The surface that this nanobody covered on bacterial large ribosomal subunit protein bL17 was a stretch of β-strands flanked by helices, where lysines and arginines lay among isoleucines and a leucine. All structures and binding effects described here were predicted by computation, and none was measured.

Target sequence: MLHRKKGRKFGRKRDQHKALLKSMARSLILHEKIKTTHAKAKELAPYVEKLITRAKKNNLQAHRMIARVLDDKPRKKLVNEITKKYDKRQGGYTRITRLGARKSDSAQMAIIEFV

Starting nanobody: QVQLQESGGGLVQAGGSLRLSCAASGSISSANEMGWYRQAPGKEREQVAGISRDGRTKYADSVKGRFTISRDNDTVYLQMNSLKPEDTAVYYCAANEYYGEYLFVHLAYWGQGTQVTVSS

Folding the sequences together gives this model.
């Protein structure tokens, strides 16, 4: 029996994972610095940096793609404030700082922030 | 605008000691954690020690028993004993304000850093 059909279970896991990344990206854009697990910070960094790279192109297609990921408030902040800081910079828009293990569950924690 | 200034870095031989200081220009009374962080070339920045407003401390495993963080009002200190070459890094002071389930960092100030070099 193929009880773990890759498409079905992978699709559900992908939807939940995409929703988590979108939520964390929203939080990082709004607050510019968040605390999360180190593993989540490592996934979030390239995700958000791609959003900044797209926003720098400042064309209709880029704005539509960003609008699929971010609601109005974080989208406006990304485009109008955050991306303008990096007009002359190519990549490396975030920094991850390891904080060590959280006492409750020993998860390796980190801060991710815009530089 | 608050600025943090580190001092006390320098060159020291393995086994030696250094005491780092971090002074704030302006009020950081809303920060619920101050800490010392370090970054060696080519590595991610890492917290070395933290001290909460109520005096609770935490340390990276690599420095437990050798480093002691303390706080006197808006000045934070790091006493570093039994230094090893692996402790060589730029050391940063930071003041942070955390909210919720540790998802948001609302206020963060970093110092410019002070170099610590431990020779063998």
């Amino acid at each position: 029996m193929l009880h773990r059909k890759k498409g079905r279970k992978f699709g559900r896991k992908r939807d939940q994972h995409k929703a988590l990344l979108k939520s964390m990206a929203r939080s990082l854009i709004l607050h510019e610095k968040i605390k999360t697990t180190h593993a989540k910070a490592k996934e979030l960094a390239p995700y958000v940096e791609k959003l900044i790279t797209r926003a720098k192109k400042n064309n209709l297609q880029a704005h539509r793609m960003i609008a699929r990921v971010l609601d109005d408030k974080p989208r406006k902040k990304l485009v109008n404030e955050i991306t303008k800081k990096y007009d002359k910079r190519q990549g490396g828009y975030t920094r991850i700082t390891r904080l060590g293990a959280r006492k409750s569950d020993s998860a390796q924690m980190a801060i991710i922030e815009f530089v | 605008q608050v600025q943090l200034q580190e001092s006390g870095g320098g060159l020291v031989q393995a086994g030696g000691s250094l005491r780092l200081s971090c002074a704030a220009s302006g009020s950081i009374s809303s920060a619920n954690e101050m800490g010392w962080y370090r970054q060696a070339p080519g590595k991610e920045r890492e917290q070395v020690a933290g001290i909460s407003r109520d005096g609770r401390t935490k340390y990276a495993d690599s420095v437990k028993g050798r480093f002691t963080i303390s706080r006197d009002n808006d000045t934070v200190y790091l006493q570093m004993n039994s230094l090893k070459p692996e402790d060589t890094a730029v050391y940063y002071c930071a003041a942070n304000e955390y909210y919720g389930e540790y998802l948001f960092v609302h206020l963060a100030y970093w110092g410019q850093g002070t170099q610590v070099t431990v020779s063998s």

Residues are numbered sequentially along each chain, without an antibody numbering scheme. In the starting model, the binder's framework residues Tyr37 and Glu44 to Gln47 lay against the target strand from Arg95 to Leu99, and its Trp110 hydrogen-bonded to target Glu113. The binder's CDR3 loop covered target Lys33 to Lys35, along with Ser27, His31 and Ile111. Each design was made from the best one so far, called the parent, and compared with it. Changes always refer to the binder.

The first design was p.Leu103Asp/p.Phe104Leu, in CDR3. Leu103 had shared a backbone hydrogen bond with target Lys35, and Phe104 had rested against target Ser27 and His31. Computed binding went down, and the model could not place the binder reliably. Losing an aromatic ring or a hydrophobic side chain may have loosened the loop, but the two effects could not be separated.

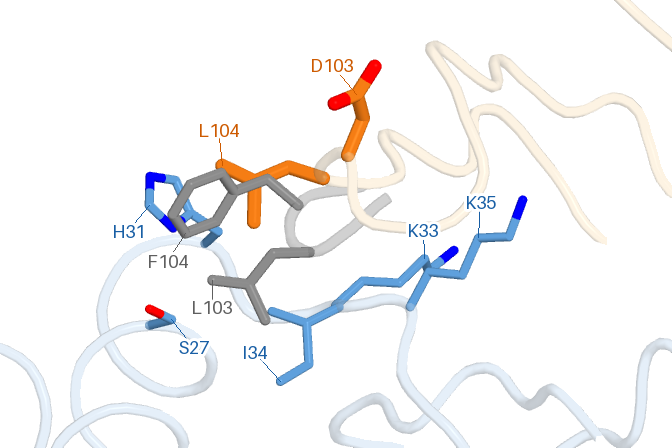
The p.Leu103Asp/p.Phe104Leu changes, with old side chains in gray, new ones in orange, and target residues including Ser27, His31 and Lys35 in blue. These views use one predicted model apiece and draw its polar contacts as dashes; only those that persist from model to model count as bonds in the text.

Next, p.Tyr98Trp replaced a CDR3 tyrosine that lay against target Lys35 and Ile111. This design was predicted to bind more tightly and became the parent. Tryptophan kept both partners, and its larger ring probably covered the isoleucine and the lysine's hydrocarbon stem more fully. The gain came even though binder Val105 lost its packing and backbone hydrogen bond with target Lys33.

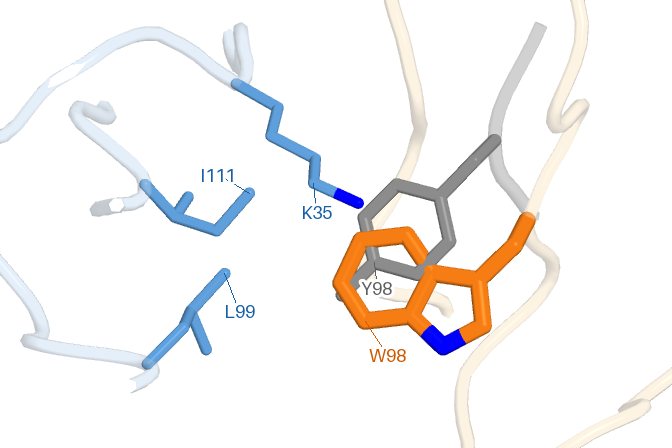
The p.Tyr98Trp change beside target Lys35, Leu99 and Ile111.

In p.Gly100Lys/p.His106Thr, the glycine had made no lasting contact and the histidine had only grazed target His31. Predicted affinity was far lower. No dependable binding arrangement emerged, and the sparse original contacts did not explain the loss.

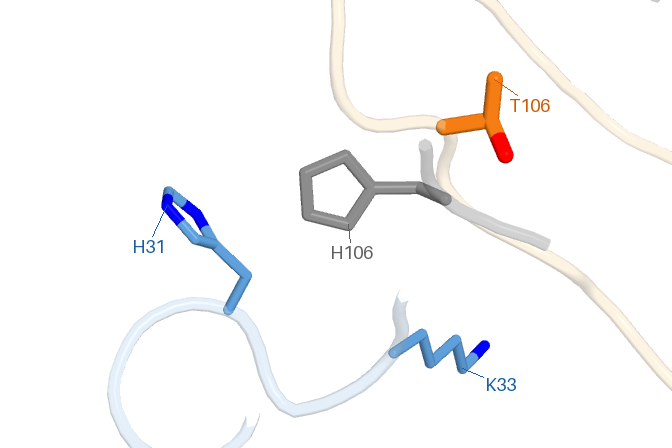
The p.His106Thr change, overlaid on the parent's pose near target His31 and Lys33.

The pair p.Leu103Trp/p.Leu107Glu altered two loop leucines, the first now just brushing target Lys35 and the second without a steady partner. It was expected to reduce affinity sharply. The binder's position became uncertain, perhaps because the bulky ring or the new charge disturbed the loop's shape.

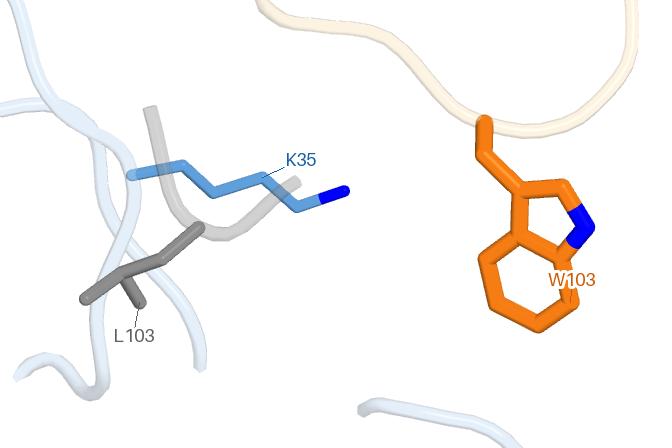
The p.Leu103Trp change, superimposed on the parent's pose by target Lys35.

With p.Leu103Phe/p.Phe104Tyr, the same lightly engaged Leu103 changed together with Phe104, which sat against target Ser27, His31 and Ile34. Computed binding went down steeply, leaving no trustworthy model of the complex. An extra ring at 103 or an added hydroxyl at 104 might have been hard to accommodate.

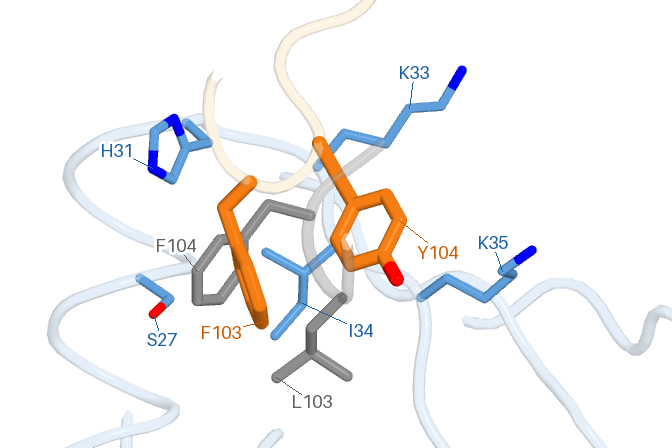
The p.Leu103Phe/p.Phe104Tyr changes with target Ser27, His31, Ile34 and Lys35.

The design p.Gly100Lys/p.Ala108Gly changed a glycine with no stable contact and an alanine at the edge of target Lys33. Predicted affinity was higher, and both changes joined Trp98 in the parent. Neither new residue engaged the target steadily, so contacts did not account for the gain. Lys100 had now appeared in both a loss and a gain, a reminder that a pair's result cannot be assigned to one member.

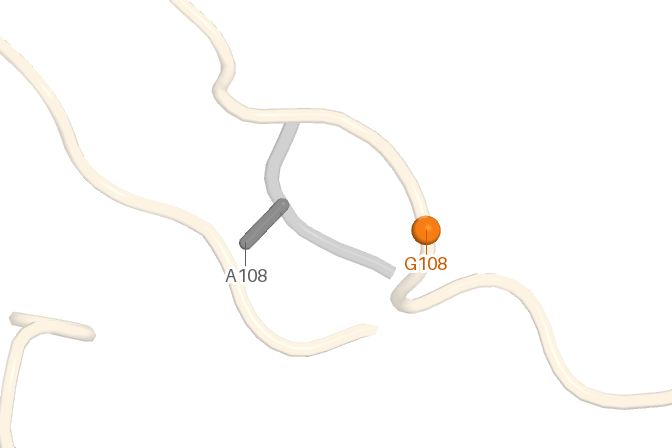
The p.Ala108Gly change, with the earlier binder laid onto the new pose and no target residue close enough to draw.

In this parent, Val105 again leaned on target Lys33, while Leu107 skimmed target Glu32 and Lys33. Changing them through p.Val105Glu/p.Leu107Ile gave a design predicted to bind much more weakly. Its new contacts could not be assigned with confidence. A glutamate near a lysine can look attractive, but a carboxylate is costly to remove from water unless it pairs well, and target Glu32 could also have repelled it.

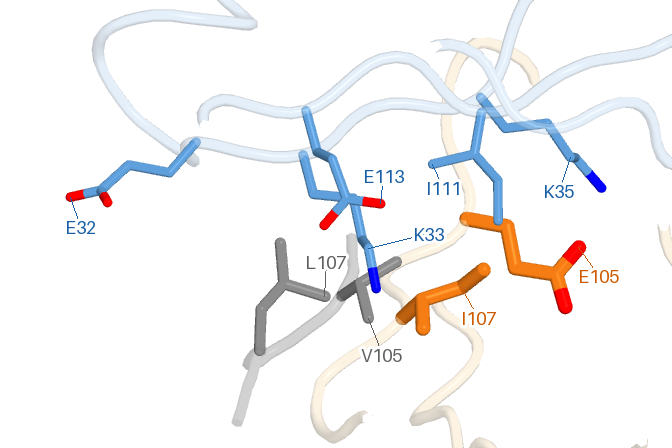
The p.Val105Glu/p.Leu107Ile changes on the parent's pose, near target Glu32, Lys33 and Lys35.

Then came p.Phe104Asn/p.Leu107Glu, replacing the ring that lay on target His31 and the leucine bordering target Glu32 and Lys33. Predicted affinity was much lower, and the binder found no convincing placement. Two polar side chains may have stripped away hydrophobic support for the loop.

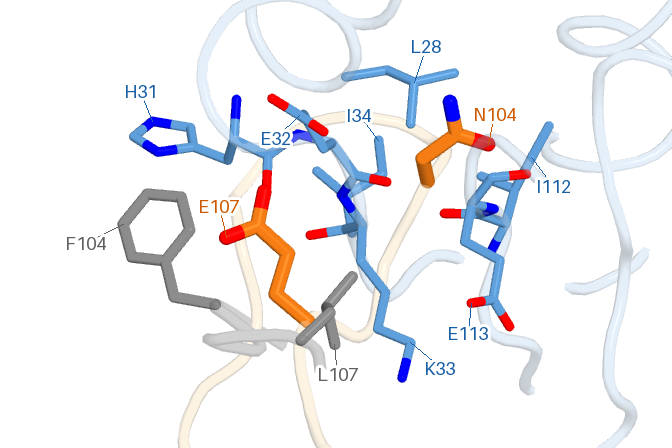
The p.Phe104Asn/p.Leu107Glu changes, overlaid on the parent's pose with target His31, Glu32, Lys33 and Ile34.

The changes p.Val105Asp/p.Leu107Tyr returned to the valine on target Lys33 and the leucine that lightly met Glu32 and Lys33. Computed binding went far down. No reliable interface was modelled. As with glutamate, an acid at 105 may have been unsuitable, although position 107 changed on both occasions.

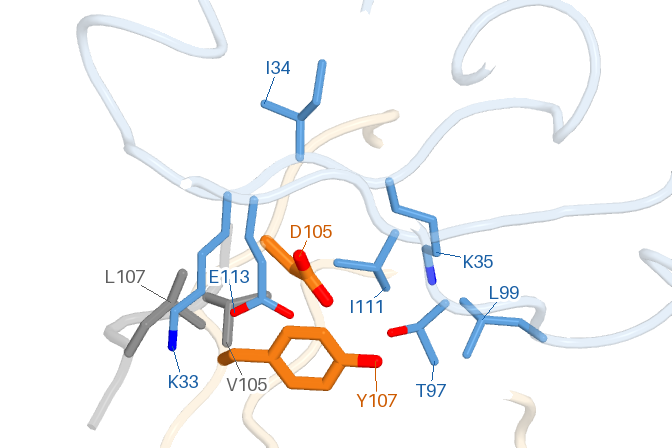
The p.Val105Asp/p.Leu107Tyr changes among target Lys33, Ile34, Lys35 and Ile111.

In p.Tyr102Asp/p.Leu107Ala, both original residues had made only glancing contacts, Tyr102 with target Lys35 and Leu107 with target Glu32 and Lys33. The pair was expected to reduce affinity greatly, and the binding geometry was left unresolved. Such slight contacts hardly explained this, though Leu107 may have helped to shape the loop itself.

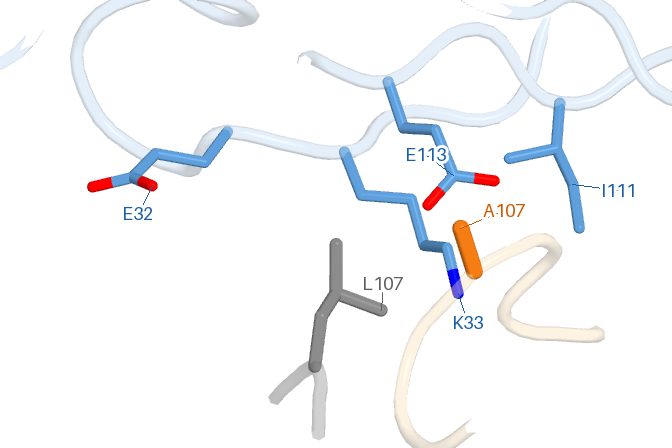
The p.Leu107Ala change, placed on the parent's pose near target Glu32, Lys33, Ile111 and Glu113.

Another design, p.Tyr102Phe/p.Leu103Gln, altered two neighbours of target Lys35: Tyr102 brushed it, and Leu103 now rested against it. Predicted affinity was about the same, so the parent was kept. Phe102 had no persistent contact, while Gln103 grazed target Ile34 and Lys35. Neither the tyrosine's hydroxyl nor the leucine's packing appeared essential.

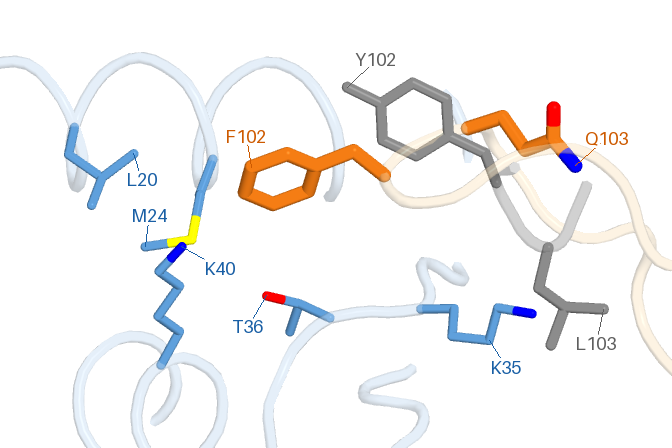
The p.Tyr102Phe/p.Leu103Gln changes near target Lys35, Thr36 and Lys40, with the parent laid onto the new pose.

On its own, p.Tyr102Ser removed the ring that skimmed target Lys35. Computed binding was essentially unchanged, and the change was not carried forward. Serine made a similarly faint contact, suggesting that the ring contributed little. The earlier loss with p.Tyr102Asp/p.Leu107Ala therefore more likely involved the new charge or the shortening of residue 107.

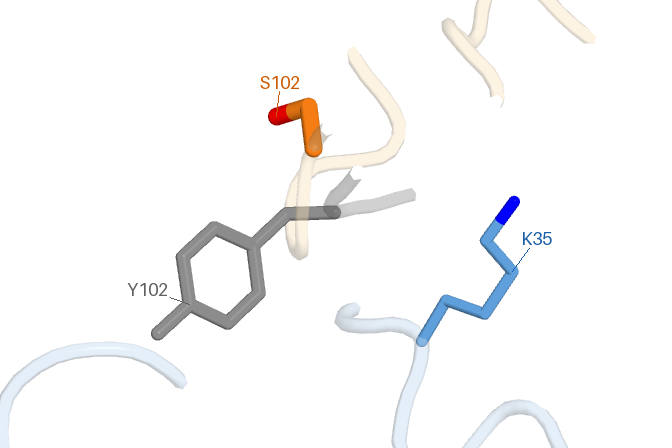
The p.Tyr102Ser change next to target Lys35.

The pair p.Tyr99Ser/p.Val105Gly shrank a tyrosine without a steady partner and the valine lying on target Lys33. It was expected to enhance affinity, and this design became the parent. Gly105 formed a backbone hydrogen bond with target Lys33, and binder Trp98 gained packing against that lysine. Removing the branched valine may have let the loop settle closer to the strand, although a contribution from Ser99 could not be excluded.

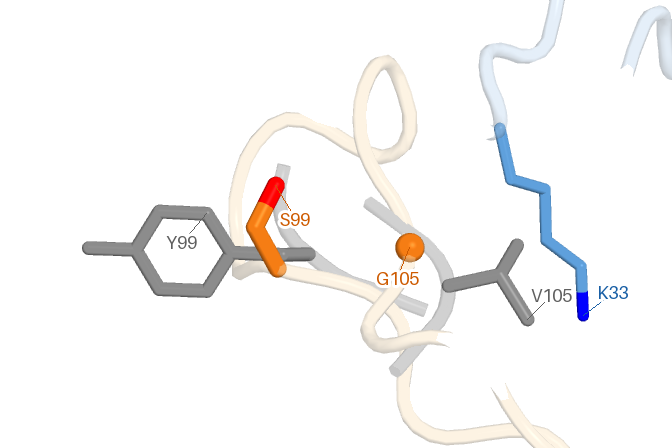
The p.Tyr99Ser/p.Val105Gly changes with target Lys33.

Next, p.Leu103Phe/p.Leu107Phe put rings in place of Leu103, now hydrogen-bonded through its backbone to target Lys35, and Leu107, in slight contact with target Lys33. The design was predicted to bind far more weakly. Phe103 lay against target Lys35 and Phe107 against Lys33, Ile34 and Ile111, but the backbone bond at 103 disappeared, as did the salt bridge from binder Glu44 to target Lys42. The added bulk may have shifted the binder, gaining packing at the expense of polar anchors.

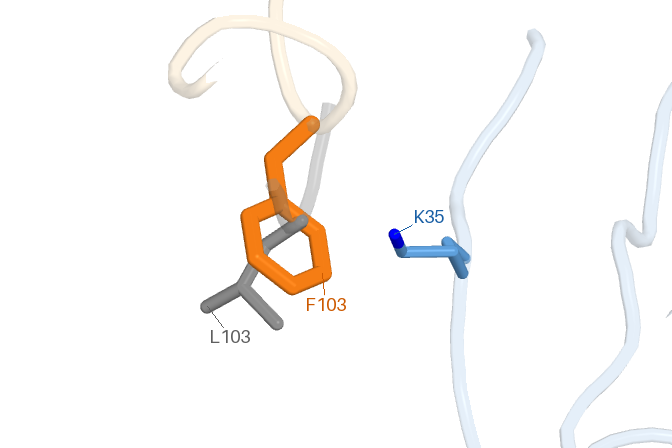
The p.Leu103Phe change beside target Lys35.

With p.Gly105Pro/p.Leu107Tyr, the changes fell on the glycine bonded to the backbone of target Lys33 and the leucine grazing that residue. Computed binding went down sharply, with no credible pose. Proline lacks an amide hydrogen and restricts the backbone, so it could have broken the pairing with the strand. The tyrosine may also have crowded the site.

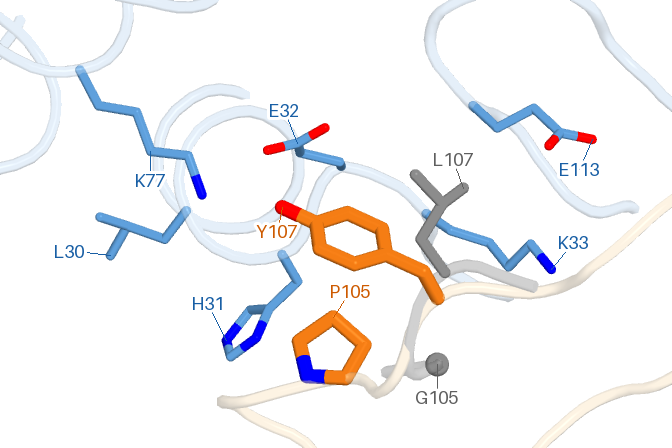
The p.Gly105Pro/p.Leu107Tyr changes, superimposed on the parent's pose near target His31, Glu32 and Lys33.

The design p.Asn96Tyr/p.Phe104Met replaced an asparagine hydrogen-bonded to target Lys33 and the ring nestled against target His31 and Ile34. Predicted affinity was far lower, and the complex could not be modelled with confidence. Tyrosine may have been too large to preserve the hydrogen bond, or flexible methionine a poor substitute for a flat ring.

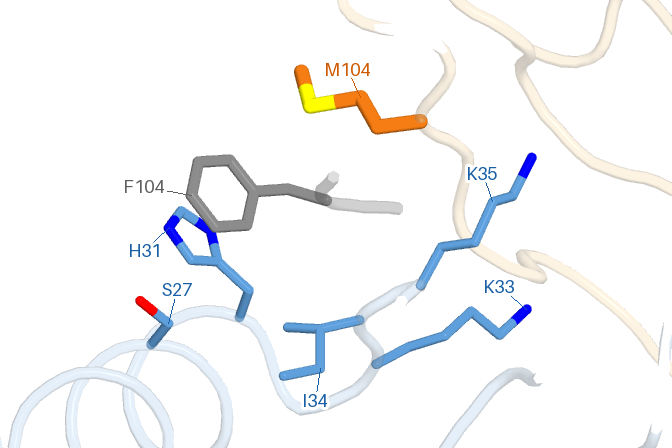
The p.Phe104Met change on the parent's pose, with target Ser27, His31 and Ile34.

In p.Glu101Asp/p.His106Thr, neither original loop residue had a lasting contact with the target. Computed binding went up, and both changes were kept. The new residues also lacked steady contacts, and binder Glu44 lost its packing against target Ile96, so the interface offered no clear explanation. Lys100 and Thr106, so unfavorable together earlier, now coexisted, suggesting that their effect depended on the rest of the loop.

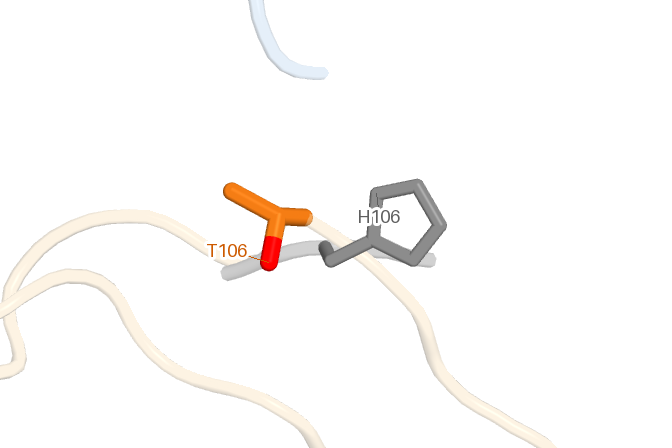
The p.His106Thr change, with no target residue near enough to be shown.

This design was the best overall and was predicted to bind far more tightly than the starting nanobody, with a confidently modelled interface. It carried p.Tyr98Trp/p.Tyr99Ser/p.Gly100Lys/p.Glu101Asp/p.Val105Gly/p.His106Thr/p.Ala108Gly.

Final sequence: QVQLQESGGGLVQAGGSLRLSCAASGSISSANEMGWYRQAPGKEREQVAGISRDGRTKYADSVKGRFTISRDNDTVYLQMNSLKPEDTAVYYCAANEWSKDYLFGTLGYWGQGTQVTVSS

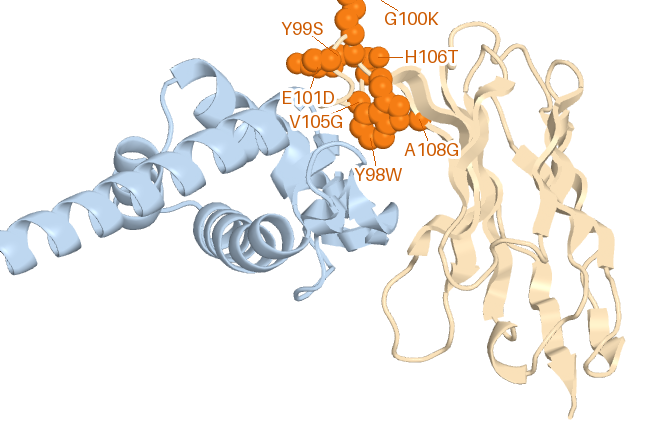
The whole final complex, with the target in pale blue, the binder in pale orange and side chains that differ from the start as orange spheres.

Taken together, the predictions favored a binder that paired its backbone with two target strands. In the framework, Arg45 and Gln47 bonded to the backbone of target Arg98, while acidic Glu44 and Glu46 formed salt bridges with that arginine, and Glu44 also reached target His38 and Lys42. The aromatic Tyr37 and Trp110 met target Thr97 and Glu113, respectively. These positions were never varied, so their preferences remained untested.

In CDR3, the predictions favored tryptophan at 98 against target Lys33, Lys35 and Ile111, the only gain traced to a single change. They also favored keeping Asn96 as a hydrogen-bond partner for target Lys33, Phe104 against target His31 and Ile34, and backbone bonds from Leu103 and a small Gly105 to target Lys35 and Lys33. Position 102 tolerated serine or phenylalanine, and 103 tolerated glutamine. The predictions argued against rings or aspartate at 103, acids or proline at 105, and every tested replacement of Phe104 or Leu107, though all of that evidence came from paired changes. On this basic surface, a loop that fitted closely along the strand appeared to serve predicted affinity better than extra negative charge or indiscriminate bulk.